# Tuning a minibinder against a histidine phosphatase family protein

The target is a histidine phosphatase family protein from Hoyosellaceae: MTRTRLLLVRHAESESNVLRKLDTRPPGATLTDNGIAQARRLAQGLALTEDDIILSSIATRAQQTAMPLFAALGREPRAVEGIHEIQAGDLENRDDHEAHRIYATTYSKWLHGDDMPRIPGGENGYDLMERYLPVIDTVHADYLDAARRIIIVSHGAAIRAIAARLTGADPVFALRNRLENTGGVELLATGRGSWELARWGTLIEALGADATSIGDAMG

The starting design is a 66-residue minibinder: MKKYTDEEIENMTADQLFHIVLMAVLKGEAPEDLEAEFMQKFMFNPVLTEEEQLRILRRILRKLSE

Modelled complex:
Amino acid sequence: MTRTRLLLVRHAESESNVLRKLDTRPPGATLTDNGIAQARRLAQGLALTEDDIILSSIATRAQQTAMPLFAALGREPRAVEGIHEIQAGDLENRDDHEAHRIYATTYSKWLHGDDMPRIPGGENGYDLMERYLPVIDTVHADYLDAARRIIIVSHGAAIRAIAARLTGADPVFALRNRLENTGGVELLATGRGSWELARWGTLIEALGADATSIGDAMG
Amino acid sequence: MKKYTDEEIENMTADQLFHIVLMAVLKGEAPEDLEAEFMQKFMFNPVLTEEEQLRILRRILRKLSE
Repeated sequence: MTRTRLLLVRHAESESNVLRKLDTRPPGATLTDNGIAQARRLAQGLALTEDDIILSSIATRAQQTAMPLFAALGREPRAVEGIHEIQAGDLENRDDHEAHRIYATTYSKWLHGDDMPRIPGGENGYDLMERYLPVIDTVHADYLDAARRIIIVSHGAAIRAIAARLTGADPVFALRNRLENTGGVELLATGRGSWELARWGTLIEALGADATSIGDAMG
Repeated sequence: MKKYTDEEIENMTADQLFHIVLMAVLKGEAPEDLEAEFMQKFMFNPVLTEEEQLRILRRILRKLSE
């Protein structure tokens, strides 16, 4: 029995990743030249078919990452609200250690089951779940007539939190295993609103790729 | 914060070490320099290999246990 697959893909490298800025409010930064190359390799490595469903967040970097995917299938881009990065609020665009510390400690508490702590001026864990989970539910429900592969180009921290919530993944695992640009998670549908973790991290085989990882808090 | 011997630290898994150090950080029990190192290496910098994570986490926990 074939099951629906959900690929949550972290966008490719952006200018804000290089600068280590907390860039969360759409539209945000554009991709670097390396990020553009990563997006092209992603499209090749996913072995896209006409049965694939592709969405991106409204952030510029996510739309740019998804562009080669849409182009490979001759489709118009499809960006949707609700699947953008965790909103950093008062920490937005900061690159200093204190901002990163506040962000990371707050995020870590959500992963450990305490969704109440709020990034100052930004979101808490409940806010994220309230906007993101309905998008997944809707796209799954829209394509129930046949098992599909649903590809969502979104953001590293949001993806890890959502994947952990949907699958019950161990919080230490989710925190320790940050996502590289164009990395992500694959989930398999197990029923109404339930998912099983299939992969975490690398989504495509290395096909002569020369990607460089920068690493940042948003992975 | 509980203190650990070198033998105990050497025998922990990376998951155990990460959890202990993270909890100390979240509770405000880690000195500022060790908190900063943990955040930089595990939350910001490129994804580390398992061996690199073990080495760094053991060193941090040893210092926290001094």

The site spans two helical stretches of the target, H97 to H112 and V172 to R176, plus loops carrying R20, R178, D216 and A217. Binder helix 2 lies across target S108, H112 and V172. Helix 3 runs past target R101 and A104 toward the loops, and helix 4 meets target R176.

Nothing here is measured in a lab: both structures and outcomes are computer predictions. Each variant makes two mutations in the incumbent, the best binder so far, and is compared with it.

## 1. Positions 18 and 50

Q: What do F to Y at position 18 and E to P at position 50 do?

A: Predicted affinity is much lower. Binder Y18 still rests on target V172, L175 and R176, but P50 loses the salt bridge to target R176. A buried hydroxyl or a proline in helix 4 could also be costly, and the pairing cannot separate these effects.

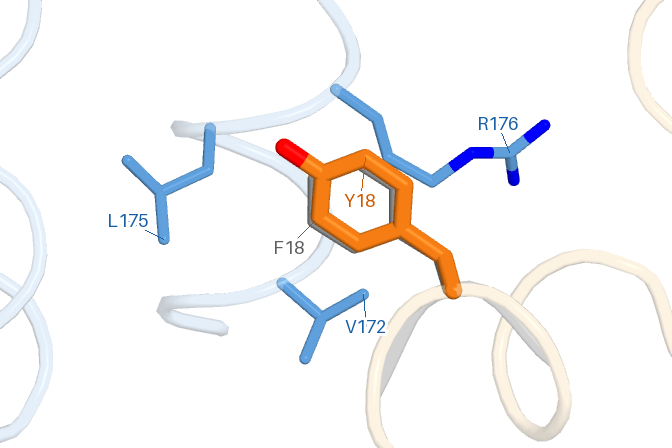
F to Y at position 18, with the old side chain gray, the new one orange, and target V172, L175 and R176 blue. These views use one predicted model apiece and draw its polar contacts as dashes; the description keeps to bonds found in a majority of the models.

## 2. Positions 35 and 44

Q: How about E to L at position 35 with F to Y at position 44?

A: Predicted affinity is about the same, so the incumbent stays. Binder L35 trades a salt bridge with target R101 for packing against it. Binder Y44 gains a hydrogen bond to target H97 but loses backbone bonds to target R178 and D216. Gains and losses may cancel.

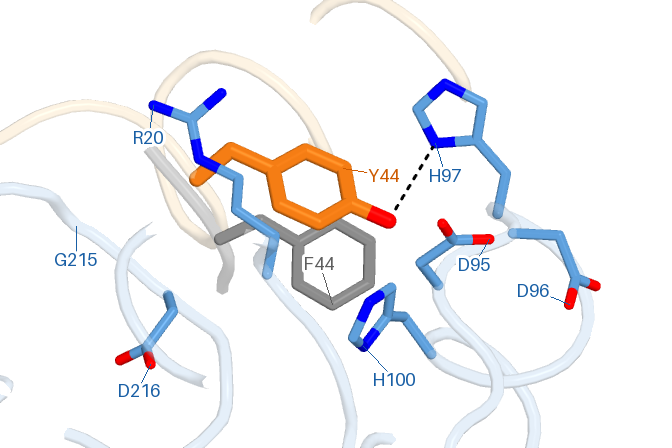
F to Y at position 44, near target H97, H100 and D216.

## 3. Positions 36 and 39

Q: What follows from A to Q at position 36 and M to R at position 39?

A: The variant has far lower predicted affinity. Originally, binder A36 and M39 only graze the target helix bearing H97 and R101. The variant cannot be placed reliably, so repulsion between the new arginine and target R101 is only a guess.

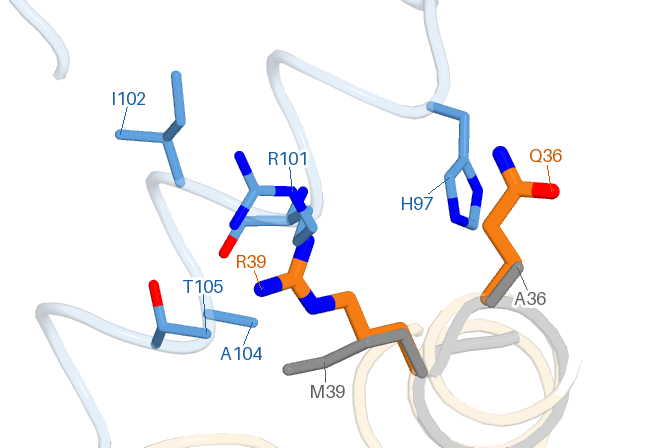
A to Q at position 36 and M to R at position 39, overlaid on the incumbent's pose beside target H97 and R101.

## 4. Positions 14 and 44

Q: What about A to Y at position 14 plus F to Y at position 44?

A: Predicted affinity is much lower. Binder Y14 presses against target R176, which alanine only brushes, and Y44 again bonds to target H97. However, helix 2 loses contacts with target V172, T105 and S108. Since variant 2 tolerates Y44, bulk at position 14 is the likelier cause.

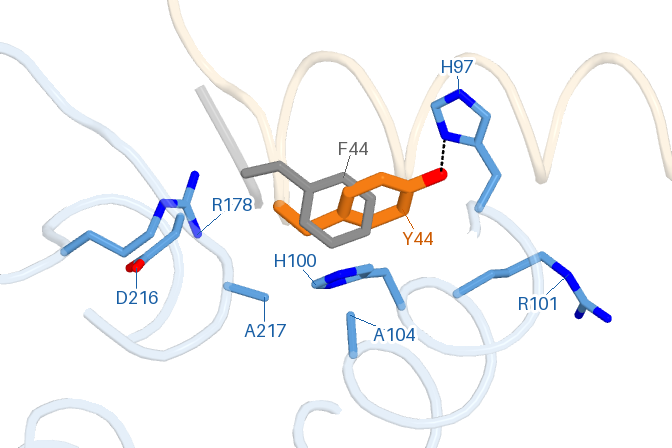
F to Y at position 44, among target H97, H100, R101 and A217.

## 5. Positions 44 and 45

Q: How do F to N at position 44 and N to S at position 45 fare?

A: They leave predicted affinity essentially unchanged. Binder N44 retains phenylalanine's contact with target H100, and S45 preserves a backbone hydrogen bond with target R178. An aromatic ring at position 44 appears dispensable here.

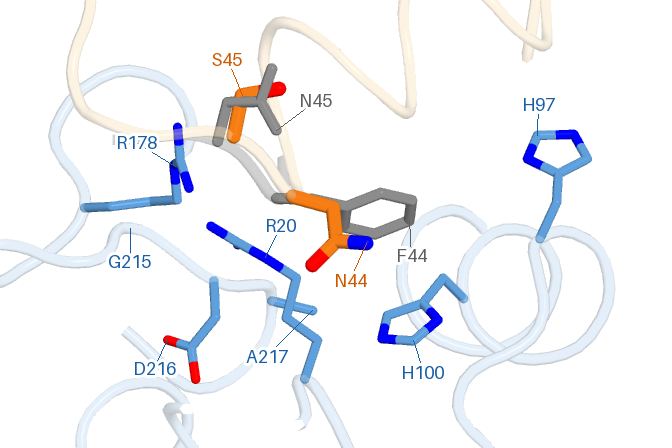
F to N at position 44 and N to S at position 45, with target R20, H100 and R178.

## 6. Positions 22 and 44

Q: And L to N at position 22 with F to V at position 44?

A: Predicted affinity holds roughly steady. Binder N22 hydrogen-bonds to target S108 where leucine packs, plausibly a fair exchange beside a hydroxyl. Binder V44 still touches target H100 and keeps the backbone bonds to target R178 and D216.

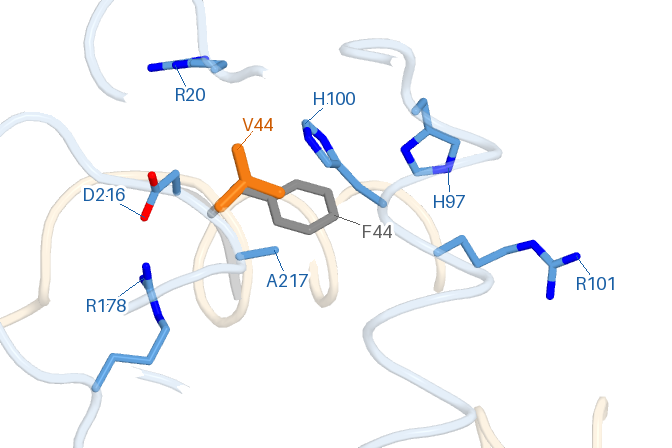
F to V at position 44, beside target H100, R178 and D216.

## 7. Positions 26 and 44

Q: What happens with L to R at position 26 and F to H at position 44?

A: Predicted affinity ends up far lower. Binder L26 normally lies against target T105 and S108, but this variant yields no dependable arrangement to inspect. Position 44 accepts several residues, so suspicion falls on the arginine, which would bring positive charge near target K109.

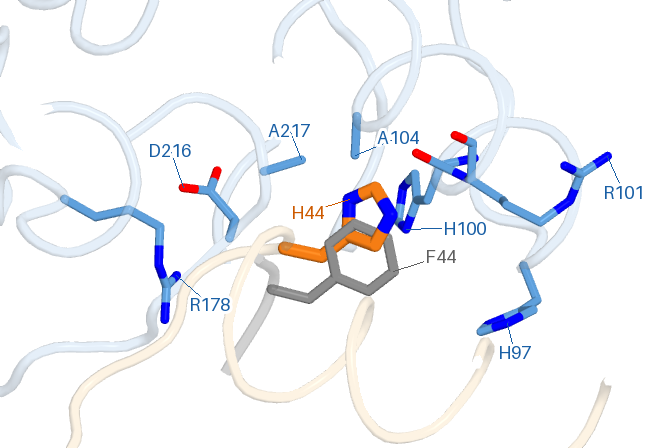
F to H at position 44, superimposed on the incumbent's pose near target H97 and H100.

## 8. Positions 42 and 43

Q: What comes of F to Q at position 42 and M to W at position 43?

A: The pair gives lower predicted affinity. Both positions keep their backbone bonds to target R178, and binder W43 reaches target L175 as well as A104. Yet the backbone pairing with target D216 and A217 disappears, suggesting tryptophan may be too large.

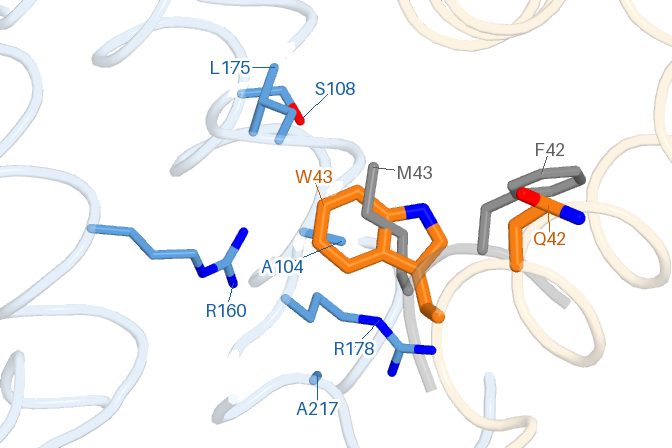
F to Q at position 42 and M to W at position 43, with target A104, L175 and R178.

## 9. Positions 46 and 50

Q: How does the binder take P to E at position 46 and E to L at position 50?

A: There is little change in predicted affinity. Binder E46 adds a backbone bond with target R178, while L50 gives up the salt bridge to target R176. Losing that bridge therefore seems insufficient to explain variant 1.

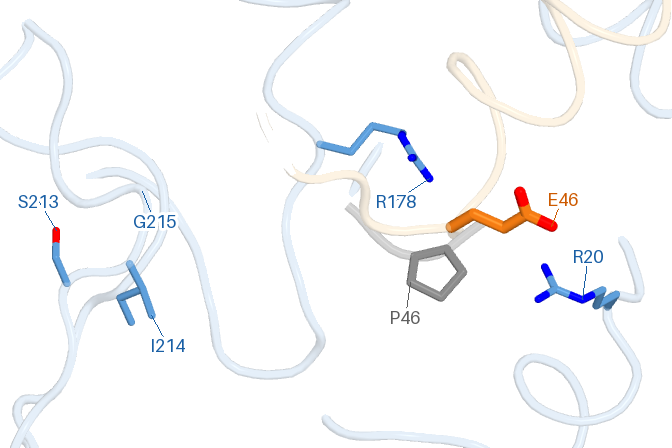
P to E at position 46, near target R20, R178 and G215.

## 10. Positions 26 and 35

Q: What is the effect of L to S at position 26 with E to D at position 35?

A: Predicted affinity is lower. Binder D35 keeps the salt bridge to target R101, but S26 loses most of leucine's contact with target T105 and S108. Binder L22 and M23 also lose their packing, so helix 2 may need a sizeable side chain at position 26.

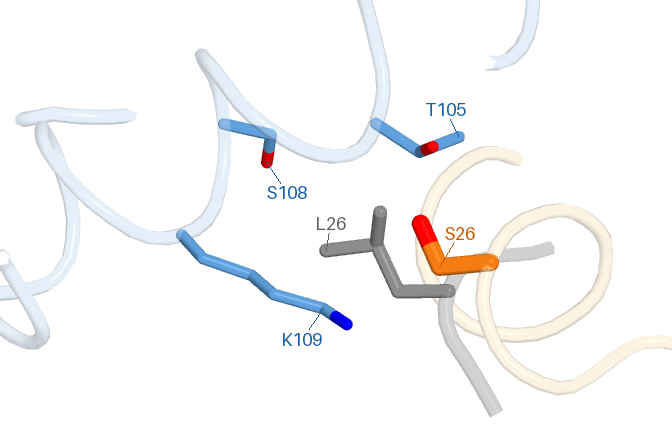
L to S at position 26, facing target T105, S108 and K109.

## 11. Positions 18 and 46

Q: Where do F to E at position 18 and P to L at position 46 lead?

A: To much lower predicted affinity. Binder F18 normally covers target V172, L175 and R176, whereas P46 hardly meets the target. No trustworthy complex emerges, but putting a charge on that largely nonpolar patch is a plausible cause.

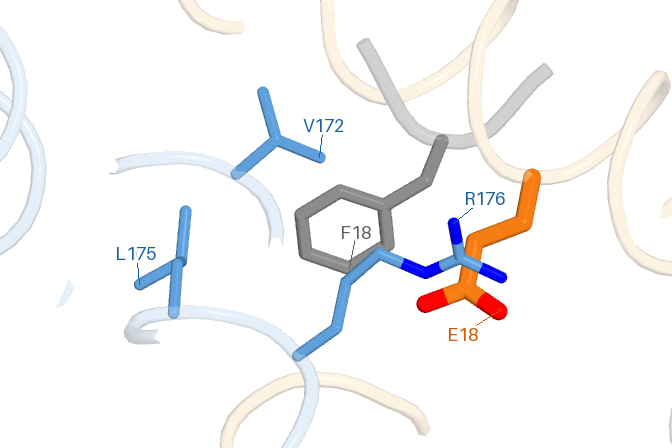
F to E at position 18, with target V172, L175 and R176.

## 12. Positions 36 and 43

Q: What do A to R at position 36 and M to F at position 43 do?

A: Predicted affinity is higher, and this variant replaces the start as the incumbent. Binder R36 packs against target H97, which alanine scarcely reaches. Binder F43 keeps methionine's contacts with target A104, R178 and A217, perhaps filling the space without disturbing the backbone. Either mutation could carry the gain.

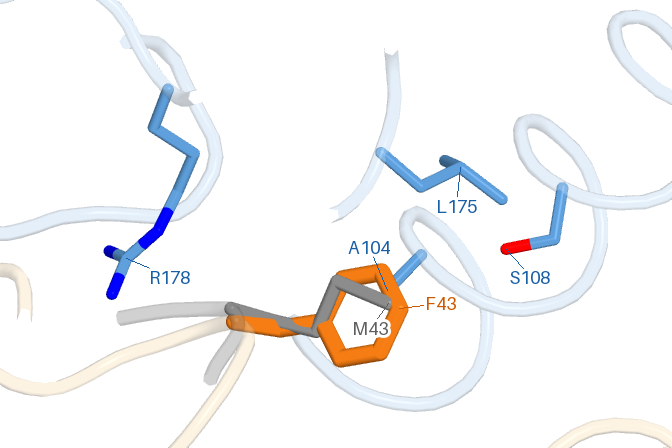
M to F at position 43, among target A104, S108, L175 and R178.

## 13. Positions 15 and 42

Q: How about D to E at position 15 with F to D at position 42?

A: Predicted affinity is far lower. In the incumbent, binder D15 bridges to target R176 close to the acidic target D170, and F42 bonds through its backbone to target R178. The variant's placement is uncertain. A longer acid might meet repulsion, or aspartate might destabilize helix 3.

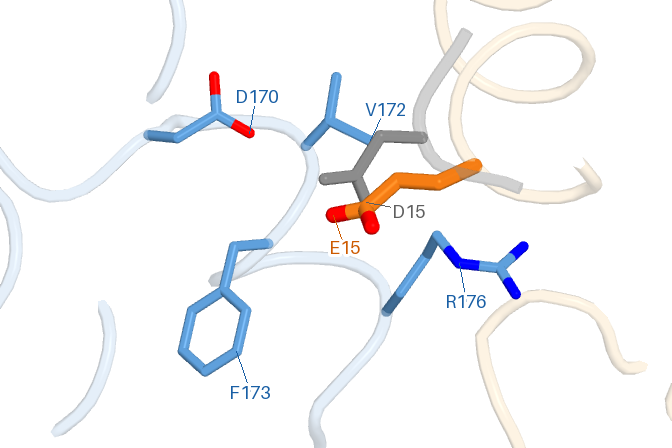
D to E at position 15, near target D170, V172 and R176.

## 14. Positions 44 and 53

Q: What happens with F to E at position 44 and Q to D at position 53?

A: The result is higher predicted affinity, and both mutations carry forward. Binder D53 turns a hydrogen bond with target R176 into a salt bridge. Binder E44 stays against target H100 and adds a hydrogen bond to target H97. Both acids plausibly suit these arginine- and histidine-rich surroundings.

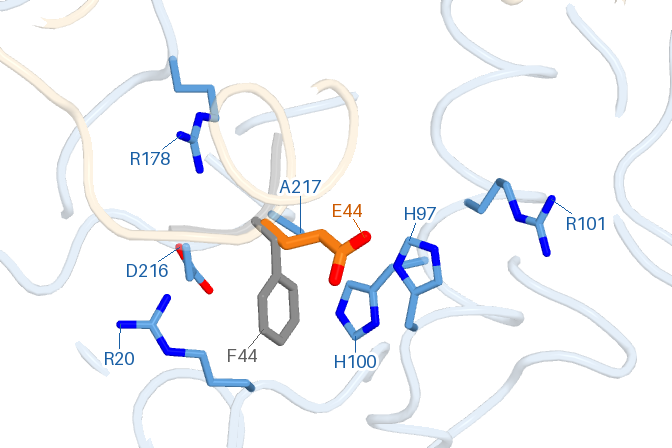
F to E at position 44, beside target R20, H97 and H100.

## 15. Positions 15 and 22

Q: How do D to T at position 15 and L to A at position 22 compare?

A: They give much lower predicted affinity. Binder T15 loses aspartate's salt bridge to target R176 and its packing on target V172, while A22 no longer reaches target S108. Helix 2 probably suffers from losing two footholds at once.

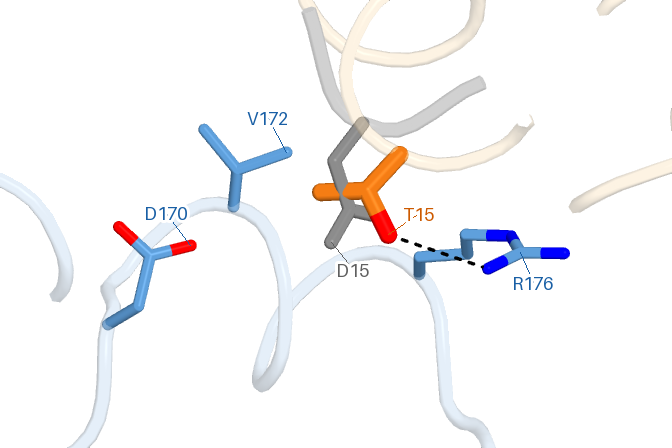
D to T at position 15, with target D170, V172 and R176.

## 16. Positions 35 and 39

Q: What about E to D at position 35 plus M to L at position 39?

A: Predicted affinity comes out lower. Binder D35 still pairs with target R101, but L39 leaves methionine's contacts with target A104 and T105 and touches target H97 instead. That shift may matter, though both variants containing D35 lose ground, so the shorter acid is also suspect.

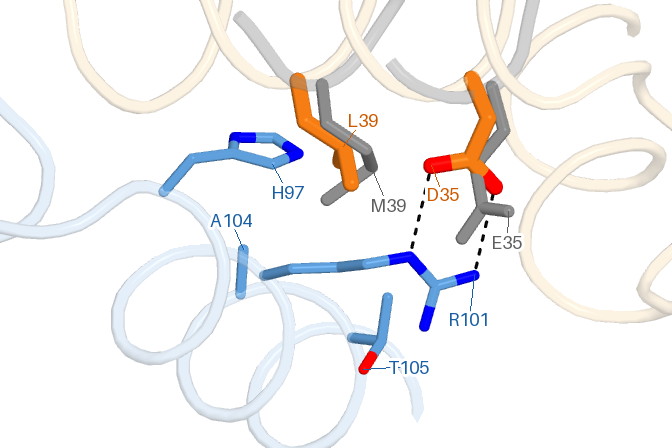
E to D at position 35 and M to L at position 39, near target H97, R101 and A104.

## 17. Positions 39 and 44

Q: What follows from M to I at position 39 and E to F at position 44?

A: Predicted affinity is higher, making this the incumbent. Binder I39 keeps target R101 and A104 as partners and exchanges target T105 for H100. The restored F44 gives up hydrogen bonds to target R20 and H97 but nestles against target H100, Y103 and A217. Closer nonpolar packing may explain the gain, though neither mutation is tested alone.

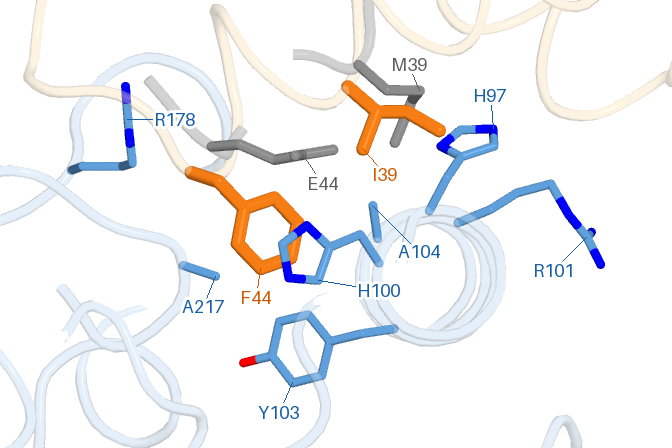
M to I at position 39 and E to F at position 44, with target H100, Y103, A104 and A217.

## What this target wants

Variant 17 is the best overall, with much higher predicted affinity than the start. It differs by binder R36, I39, F43 and D53: MKKYTDEEIENMTADQLFHIVLMAVLKGEAPEDLEREFIQKFFFNPVLTEEEDLRILRRILRKLSE

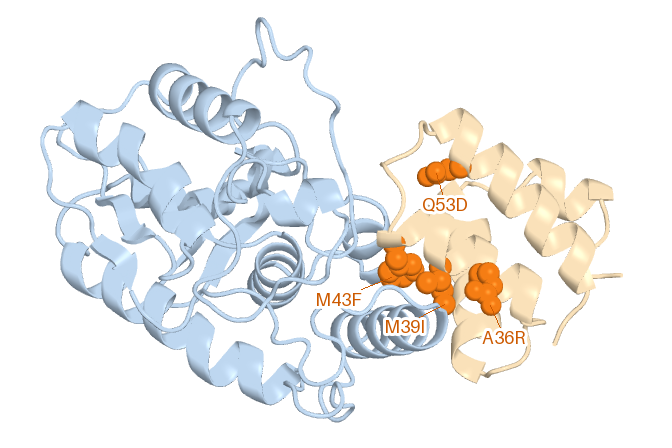
The final complex, with the target pale blue, the binder pale orange, and side chains that differ from the start as orange spheres.

Because mutations come in pairs, single-position preferences are inferences. Around target R176, the predictions favor acids, especially binder D15 and D53, with E50 apparently less important. They also favor binder F18 over target V172 and L175, and L26 against target T105 and S108. Position 22 accepts either leucine's packing or asparagine's hydrogen bond.

On helix 3, the favored combination has R36 reaching target H97, nonpolar I39 and F43 around target A104, and a backbone positioned to bond with target R178 and A217. Position 44 is permissive, though the best design uses phenylalanine.

The predictions argue against bulk at binder position 14, replacing D15 or F18, arginine at 26 or 39, tryptophan at 43 and proline at 50. Very small residues at 22 or 26 and aspartate at 35 also appear only in variants with lower predicted affinity.